Scientist: This site mixes two problems. A strand edge offers backbone groups that want hydrogen-bonding partners, with greasy side chains beside it, while acidic and basic residues sit close together around it. A binder has to cover the greasy part and still put the right charge in each place. The target is a glyoxalase-like domain-containing protein from Actinomycetes.
Target sequence: MATRLVQVNMKARNDSALGRFWAEALGWGMDSEGPGVTNLEPVGFTYPDPAAVCIDIIARPEAKTVKNRVHLDLATTSTAHQAELVARLRKLGATLADVGQGDVPWRVMADPEGNEFCLLAPR
The starting binder is a 67-residue minibinder.
Starting binder sequence: SSLRREVREAIRELEARPESDEPTLYAFKVGESHFLAEISPDSILIIFLGPDDLPAVLANAEMVDLN

Predicted starting complex, target first:
């Protein structure tokens, strides 16, 4: 079994709301193993999965105060998919972000907790 | 799964340790599995260590013993 990334944890003041957001963004399942924990994983996932990663969202009272050093880049399959996903995620509380990127084909956004992420242009 | 829960509990203990504002890398064991965690203020990356990489990690890194 090779060395691999198996999990990313995120902090949120409202872990279930952020979990609903990311489950929609990724097309993943959502569950909770206890208060203050929301577990996200793709369909058919087995921990630790040999080929996939999962996300736990952990409730914390602290607000985000600095820009994330690591952010997620999500692939899209078409220009229509990118536009549809942007609109859907904005309804769930995402905002468009300007980090000085200019006129680029990807969209920079922030999730409801202020974590920056990108929706990549289709290939 | 019970391994995912045990890893989560290990991470909670690692986060309770005194720390800087810089990301900190810990090696730890849960059950028969070895992991690395990169802990940052905003996120945590959890890496499963394959058996081929384990000897180098143990020789060159501090392993945190979590009881």
């Amino acid at each position: 079994m090779a060395t691999r990334l198996v999990q990313v944890n995120m902090k949120a003041r409202n872990d279930s709301a952020l979990g609903r957001f990311w489950a929609e963004a990724l097309g993943w399942g959502m569950d909770s193993e206890g208060p203050g924990v929301t577990n996200l994983e793709p369909v058919g996932f087995t921990y630790p999965d040999p080929a996939a990663v999962c996300i736990d969202i952990i409730a914390r009272p602290e607000a985000k105060t600095v820009k994330n050093r690591v952010h997620l880049d999500l692939a899209t399959t078409s220009t229509a998919h990118q536009a549809e996903l942007v609109a859907r995620l904005r309804k769930l509380g995402a905002t468009l972000a300007d980090v000085g990127q200019g006129d680029v084909p990807w969209r920079v956004m922030a999730d409801p907790e202020g974590n920056e992420f990108c929706l990549l242009a289709p290939r | 799964s019970s391994l995912r829960r045990e890893v989560r509990e290990a991470i909670r203990e690692l986060e309770a340790r005194p720390e800087s504002d810089e990301p900190t890398l810990y090696a730890f064991k849960v059950g028969e599995s070895h992991f690395l965690a990169e802990i940052s203020p905003d996120s945590i990356l959890i890496i499963f260590l394959g058996p081929d990489d384990l000897p180098a990690v143990l020789a060159n890194a501090e392993m945190v013993d979590l009881n």

Colleague: Everything here is computed, structures and outcomes alike: each effect is read from a structure prediction model's score for the interface, and no experiment has confirmed any of it. In the starting model, the binder's strand 3 pairs with the target strand from R4 to N9. Its helix 1 lies over the target's acidic E33, E41 and D56, with E15 further along near the basic K11 and R60.

Scientist: Start with strand 3. What does F48->E do to the starting design?

Colleague: Predicted affinity is lower, so F48 stays. The phenylalanine packs against the target's M1, R4, V6 and P48. The glutamate keeps the backbone pairing with target R4 and adds a salt bridge to it, but of the packing only the M1 contact remains. One charge pair probably doesn't repay that much lost greasy contact.

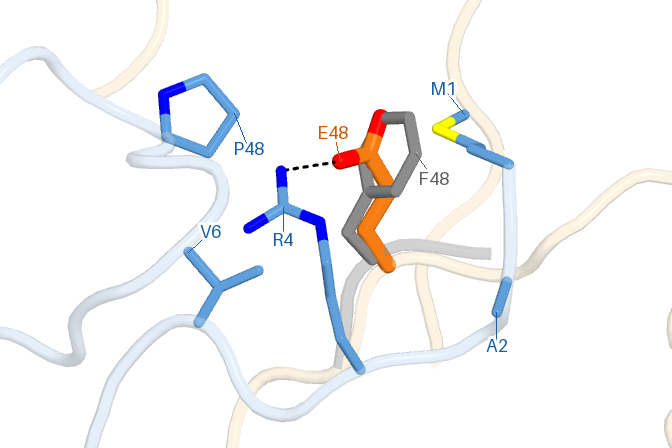
Close-up of binder F48->E, with the old side chain in gray, the new one in orange and target residues M1, A2, R4, V6 and P48 in blue. Throughout, dashed lines are the polar contacts of just the one model drawn; the text follows the consensus of the predictions, so the two can differ.

Scientist: Next, helix 1 of the same starting design. What about E15->R?

Colleague: This replacement is predicted to destabilize the complex badly, and the starting design remains the best. E15 forms salt bridges with the target's K11 and R60. With arginine there, the model no longer places the binder with confidence, so there are no new contacts to read. The likely reason is charge: a positive side chain now faces two positive ones.

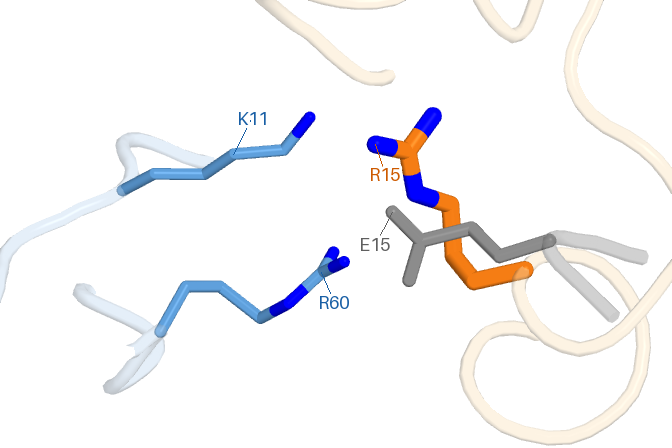
Close-up of binder E15->R, with target residues K11 and R60.

Scientist: Now strand 2, with S40->F. The serine only grazes target K11.

Colleague: Computed binding goes up, and F40 is carried forward. The new phenylalanine packs on the target's R69 and V70, although the binder's P23 gives up its own contact with R69. A large aromatic ring can cover more of this surface than a small polar serine, which probably explains the gain.

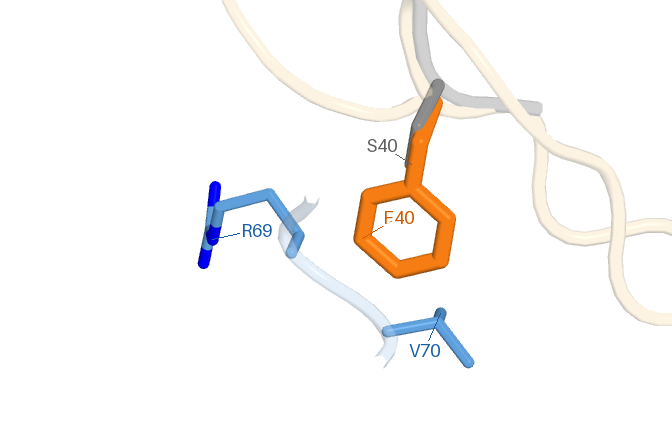
Close-up of binder S40->F, with target residues R69 and V70.

Scientist: Keeping F40, the next candidate has three replacements: R8->D in helix 1, and S43->Q and I44->A in strand 3.

Colleague: The trio is favored by the calculation, so D8, Q43 and A44 join F40 in the best design so far. R8 had salt bridges with the target's E33 and D56. D8 gives those up for hydrogen bonds to target Q7 and N9, and sits uncomfortably near D56, a like charge. Q43 packs on the target's N68 and V70 and hydrogen-bonds to the backbone of R69 and V70, where S43 made only slight contact. A44 keeps the backbone pairing with target N9. Q43's added contacts may well help, but the three changes came together, so the gain can't be assigned to any one.

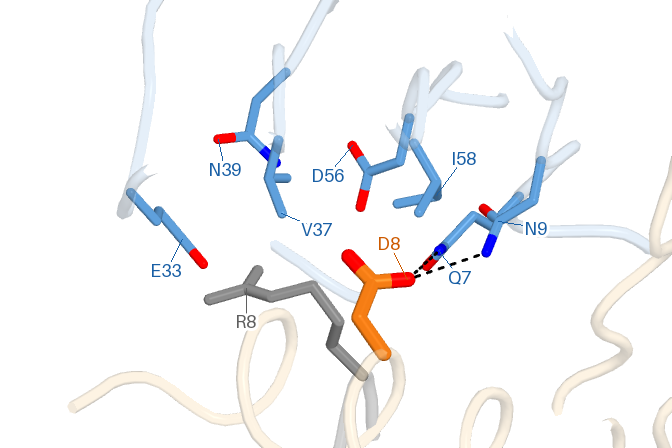
Close-up of binder R8->D, with target residues Q7, N9, E33, V37, N39, D56 and I58.

Scientist: From that four-replacement design, try I11->V in helix 1.

Colleague: Predicted binding is unchanged, and I11 is kept. Either side chain comes only marginally near the target's N9. The binder's D42 loses a hydrogen bond to the backbone of target T65, with no visible cost. Swapping one greasy side chain for a slightly smaller one probably matters little where there is so little contact.

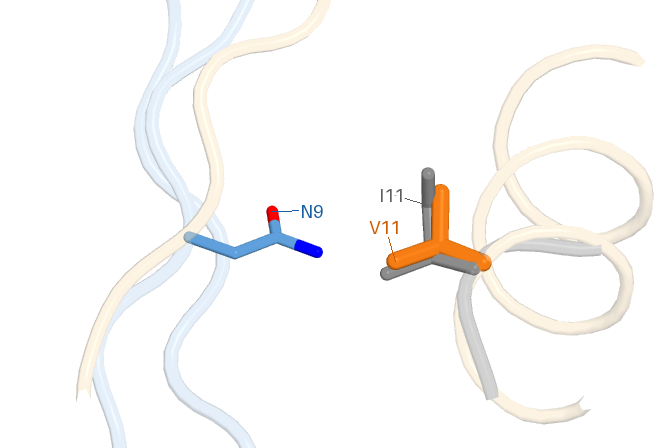
Close-up of binder I11->V, with target residue N9.

Scientist: What about S2->H, R4->V and A44->F together? That touches the front loop, helix 1 and strand 3.

Colleague: Predicted affinity is much lower, and the best design so far stands. The binder's R4 has salt bridges with the target's E41 and D56, hydrogen bonds to the backbone of L40 and I55, and packing on N39, Y47 and C54. V4 keeps only the Y47 contact. F44 holds the pairing with target N9 and adds packing on N9 and K11, while position 2 has no steady contact either way. Losing the positive charge beside two acids is the likeliest cause, though the trio doesn't prove it.

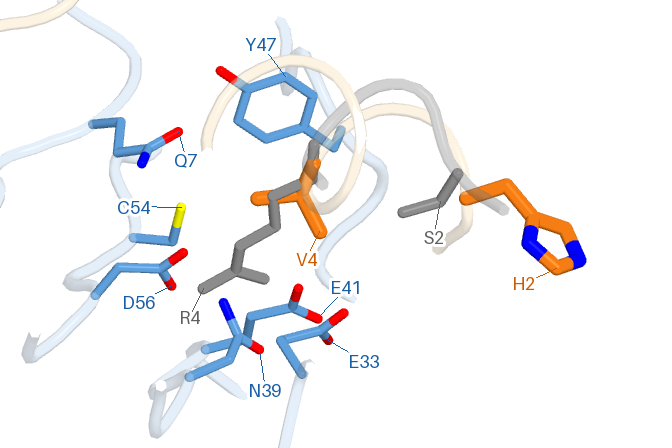
Close-up of binder R4->V and S2->H, with target residues Q7, E33, N39, E41, Y47, C54 and D56.

Scientist: Another trio on the same best design: T24->K in strand 1, S33->F in strand 2 and Q43->S in strand 3.

Colleague: Computed binding goes down sharply, so none of these is kept. Positions 24 and 33 have no steady target contact before or after. S43 still packs on the target's V70, but the N68 contact and the hydrogen bonds to the backbone of R69 and V70 are gone. Serine's shorter side chain may simply not reach them. How much of the drop belongs to each replacement is open.

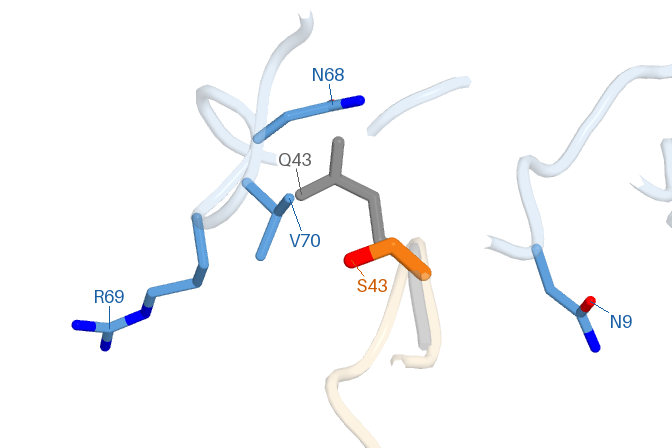
Close-up of binder Q43->S, with target residues N9, N68, R69 and V70.

Scientist: Back to helix 1, with R4->F, plus I46->V in strand 3 and L49->G in the loop after it.

Colleague: The combination is strongly disfavored by the calculation, and the best design is unchanged. F4 packs on the target's E33, N39 and Y47, but it can't replace R4's salt bridges with E41 and D56 or its hydrogen bonds to the backbone of L40 and I55. V46 keeps its pairing with target V6 and Q7, and position 49 only skims T3 in both versions. The uncharged ring beside acidic residues is the likeliest weak point, with the usual caution about a trio.

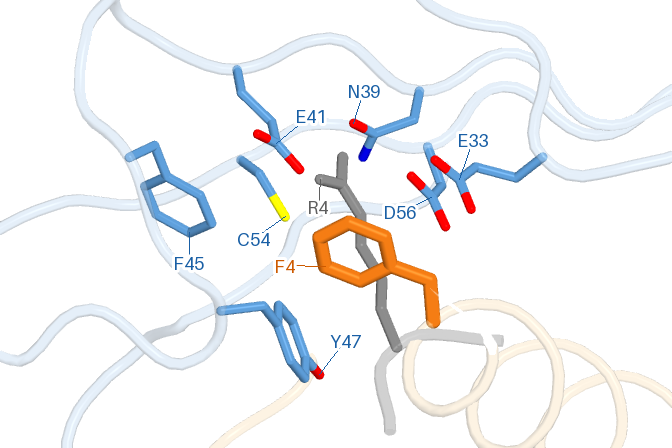
Close-up of binder R4->F, with target residues E33, N39, E41, F45, Y47, C54 and D56.

Scientist: F48->E was tried on the starting design. What happens on the current best?

Colleague: This time predicted binding is about level, so F48 stays by default. E48 again pairs with target R4 through the backbone and adds a salt bridge to it. Here it also keeps packing on V6 as well as M1, whereas on the starting design only M1 was left. That extra contact may soften the loss, but the contacts don't settle why the two backgrounds differ.

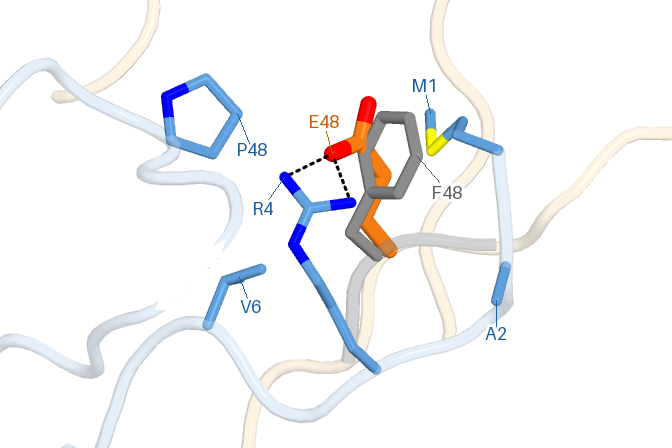
Close-up of binder F48->E, with target residues M1, A2, R4, V6 and P48.

Scientist: Next, R5->V in helix 1, F40->I in strand 2 and A44->F in strand 3, all at once.

Colleague: This candidate is predicted to destabilize the complex by a wide margin, and nothing carries over. I40 loses the packing on target V70 and only brushes R69. F44 finds new packing on the target's V8, M10, N68 and N115, yet its backbone pairing with N9 disappears, as does D42's with K11. V5 swaps a backbone hydrogen bond to E33 for packing on it. A bulky ring at 44 may disturb the strand edge, but the effects of the three can't be separated.

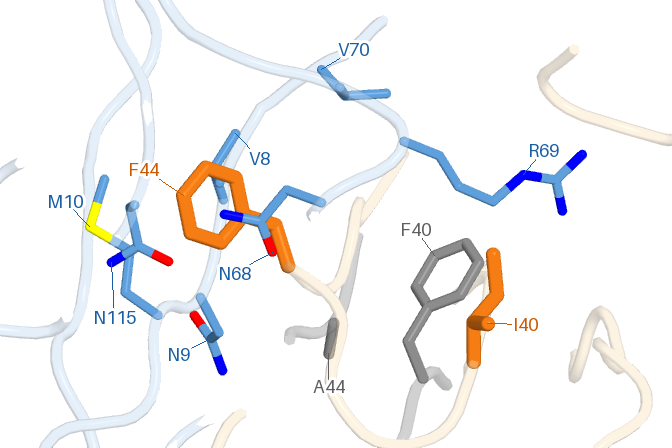
Close-up of binder A44->F and F40->I, with the old binder laid onto the new pose and target residues V8, N9, M10, N68, R69, V70 and N115.

Scientist: S33->F appeared earlier within a trio. What does it do alone on the best design so far?

Colleague: Predicted binding is reduced, so S33 remains. Neither side chain has a steady target contact. Elsewhere, the binder loses backbone hydrogen bonds from R5 to target E33 and from P41 to R60, plus D42's hydrogen bond to the backbone of T65. Nothing at position 33 itself explains the result. It does mean S33->F may have contributed to the earlier trio's drop.

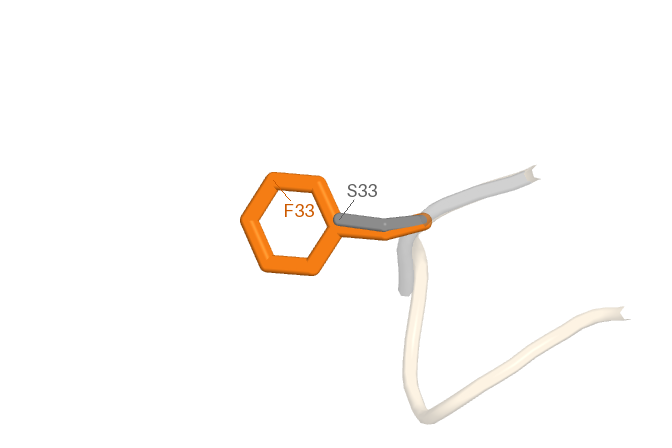
Close-up of binder S33->F, with no target residue close enough to be drawn.

Scientist: And N60->K in helix 2?

Colleague: The calculation sees no real difference, and N60 is retained. Asparagine and lysine alike lack a steady contact with the target, which fits the flat result. R5's backbone hydrogen bond to target E33 drops out here too, so that single bond doesn't appear decisive.

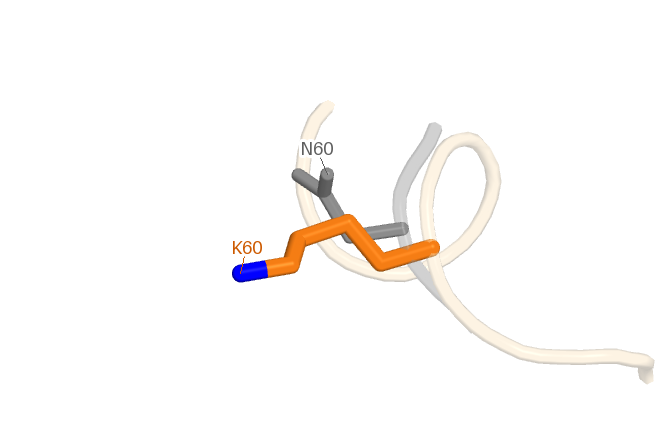
Close-up of binder N60->K, with no target residue close enough to be drawn.

Scientist: Consider L3->Y, E15->D and Q43->S. The first two are in helix 1, the third in strand 3.

Colleague: Predicted affinity is lower, and the best design so far keeps its place. Y3 still packs on the target's Y47 and adds P48, while D15 preserves the salt bridge with K11. S43 again loses the N68 contact and the hydrogen bonds to the backbone of R69 and V70. D8 also loses its hydrogen bond to N9 and moves near E33, another like charge. The shortened side chain at 43 is a plausible contributor, no more than that.

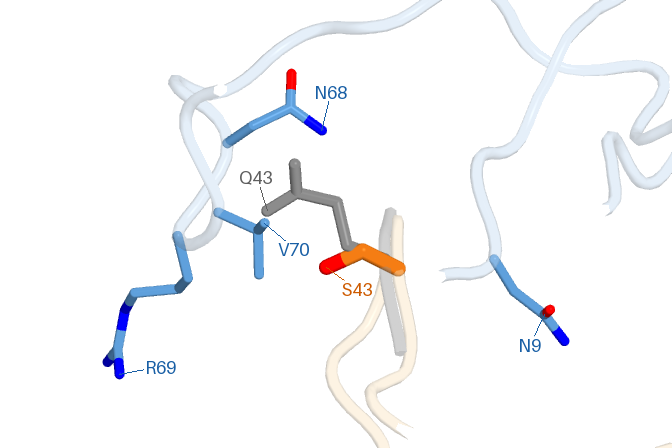
Close-up of binder Q43->S, with target residues N9, N68, R69 and V70.

Scientist: Now V57->A in helix 2, by itself.

Colleague: Predicted binding barely moves, so V57 stays. Neither residue has a steady target contact. Around it the contacts shuffle: the binder's D42 gains a salt bridge with target K64, while R4 loses its hydrogen bond to the backbone of I55. These shifts may roughly cancel.

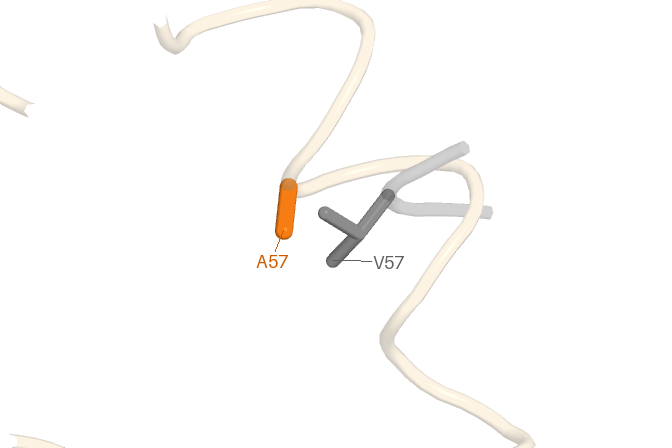
Close-up of binder V57->A, with no target residue close enough to be drawn.

Scientist: What if V7->A and D8->Q in helix 1 are combined with L45->E in strand 3?

Colleague: The trio is heavily disfavored by the calculation, and the best design is untouched. V7 packs on the target's Y47, D8 hydrogen-bonds to Q7 and N9, and L45 packs on L5, V8 and V70. The model finds no placement it trusts for the new version, so no replacement contacts can be described. Putting a charged glutamate among those greasy residues is a likely problem, but the other two changes may share the blame.

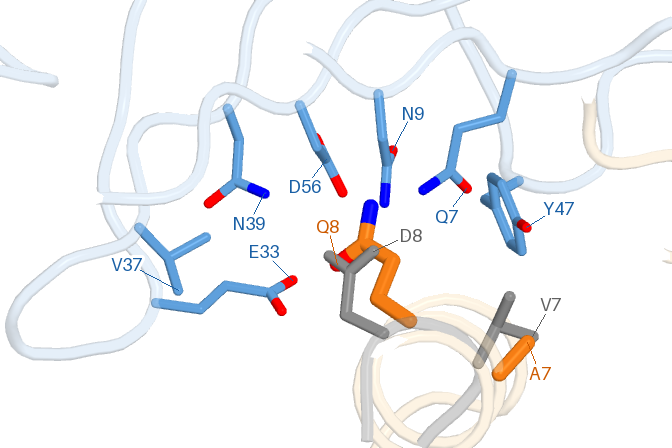
Close-up of binder D8->Q and V7->A, with the variant laid onto the earlier design's pose and target residues Q7, N9, E33, V37, N39, Y47 and D56.

Scientist: Then S2->G, R4->E and E15->Q, again on the best design so far.

Colleague: Computed binding falls steeply, and the replacements are dropped. The predicted placement is again unreliable, so only the old contacts can be discussed. R4 sits between the target's E41 and D56, and E15 has a salt bridge with K11. R4->E puts a negative charge near two acids, and E15->Q removes the charge that suits K11. Both probably hurt, in shares the trio can't reveal.

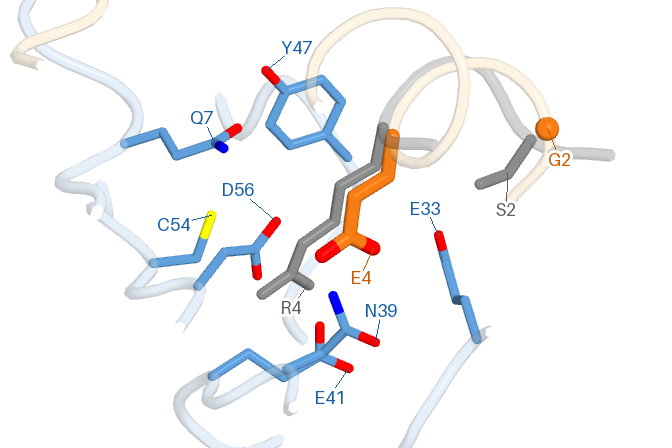
Close-up of binder R4->E and S2->G, with the variant laid onto the earlier design's pose and target residues Q7, E33, N39, E41, Y47, C54 and D56.

Scientist: So which design stands at the end?

Colleague: The one carrying S40->F, R8->D, S43->Q and I44->A. Its predicted affinity is higher than the starting design's, and the model places it with confidence.
Final binder sequence: SSLRREVDEAIRELEARPESDEPTLYAFKVGESHFLAEIFPDQALIIFLGPDDLPAVLANAEMVDLN

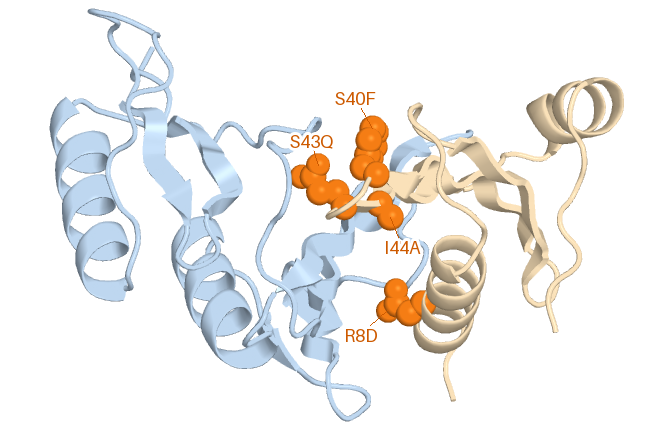
The whole final complex, with the target in pale blue, the binder in pale orange and the side chains that differ from the start as orange spheres.

Scientist: What, then, does this target want from a binder?

Colleague: The predictions favor matching charge first. Position 4 wants arginine beside the target's E41 and D56: valine, phenylalanine and glutamate all came with large predicted losses, though always alongside other changes. Position 15 wants a negative side chain facing K11. Arginine alone was very costly there, while aspartate kept the salt bridge within a trio that did worse.

Along the target strand, the predictions favor keeping the backbone pairing made by 44, 46 and 48. Small alanine at 44 belongs to the improved design, and both candidates with phenylalanine there fell far. Leucine at 45 suits the greasy patch of L5, V8 and V70, and glutamate there looks unwise, though it was tested only in company. At 48, phenylalanine is the safer choice, since glutamate cost affinity in one background and was neutral in the other.

Near R69 and V70, a broad aromatic at 40 has the clearest support, because that gain came from a single replacement. Glutamine at 43 looks useful for its reach to the backbone there, and both trios that shortened it to serine did worse. Aspartate at 8 came in with a winning trio, so its own value is uncertain, especially with D56 so near.

Positions 11, 57 and 60 tolerate the modest changes tried. Position 33 is a warning: phenylalanine there lowers predicted affinity without touching the target, so a residue away from the interface isn't automatically free to change.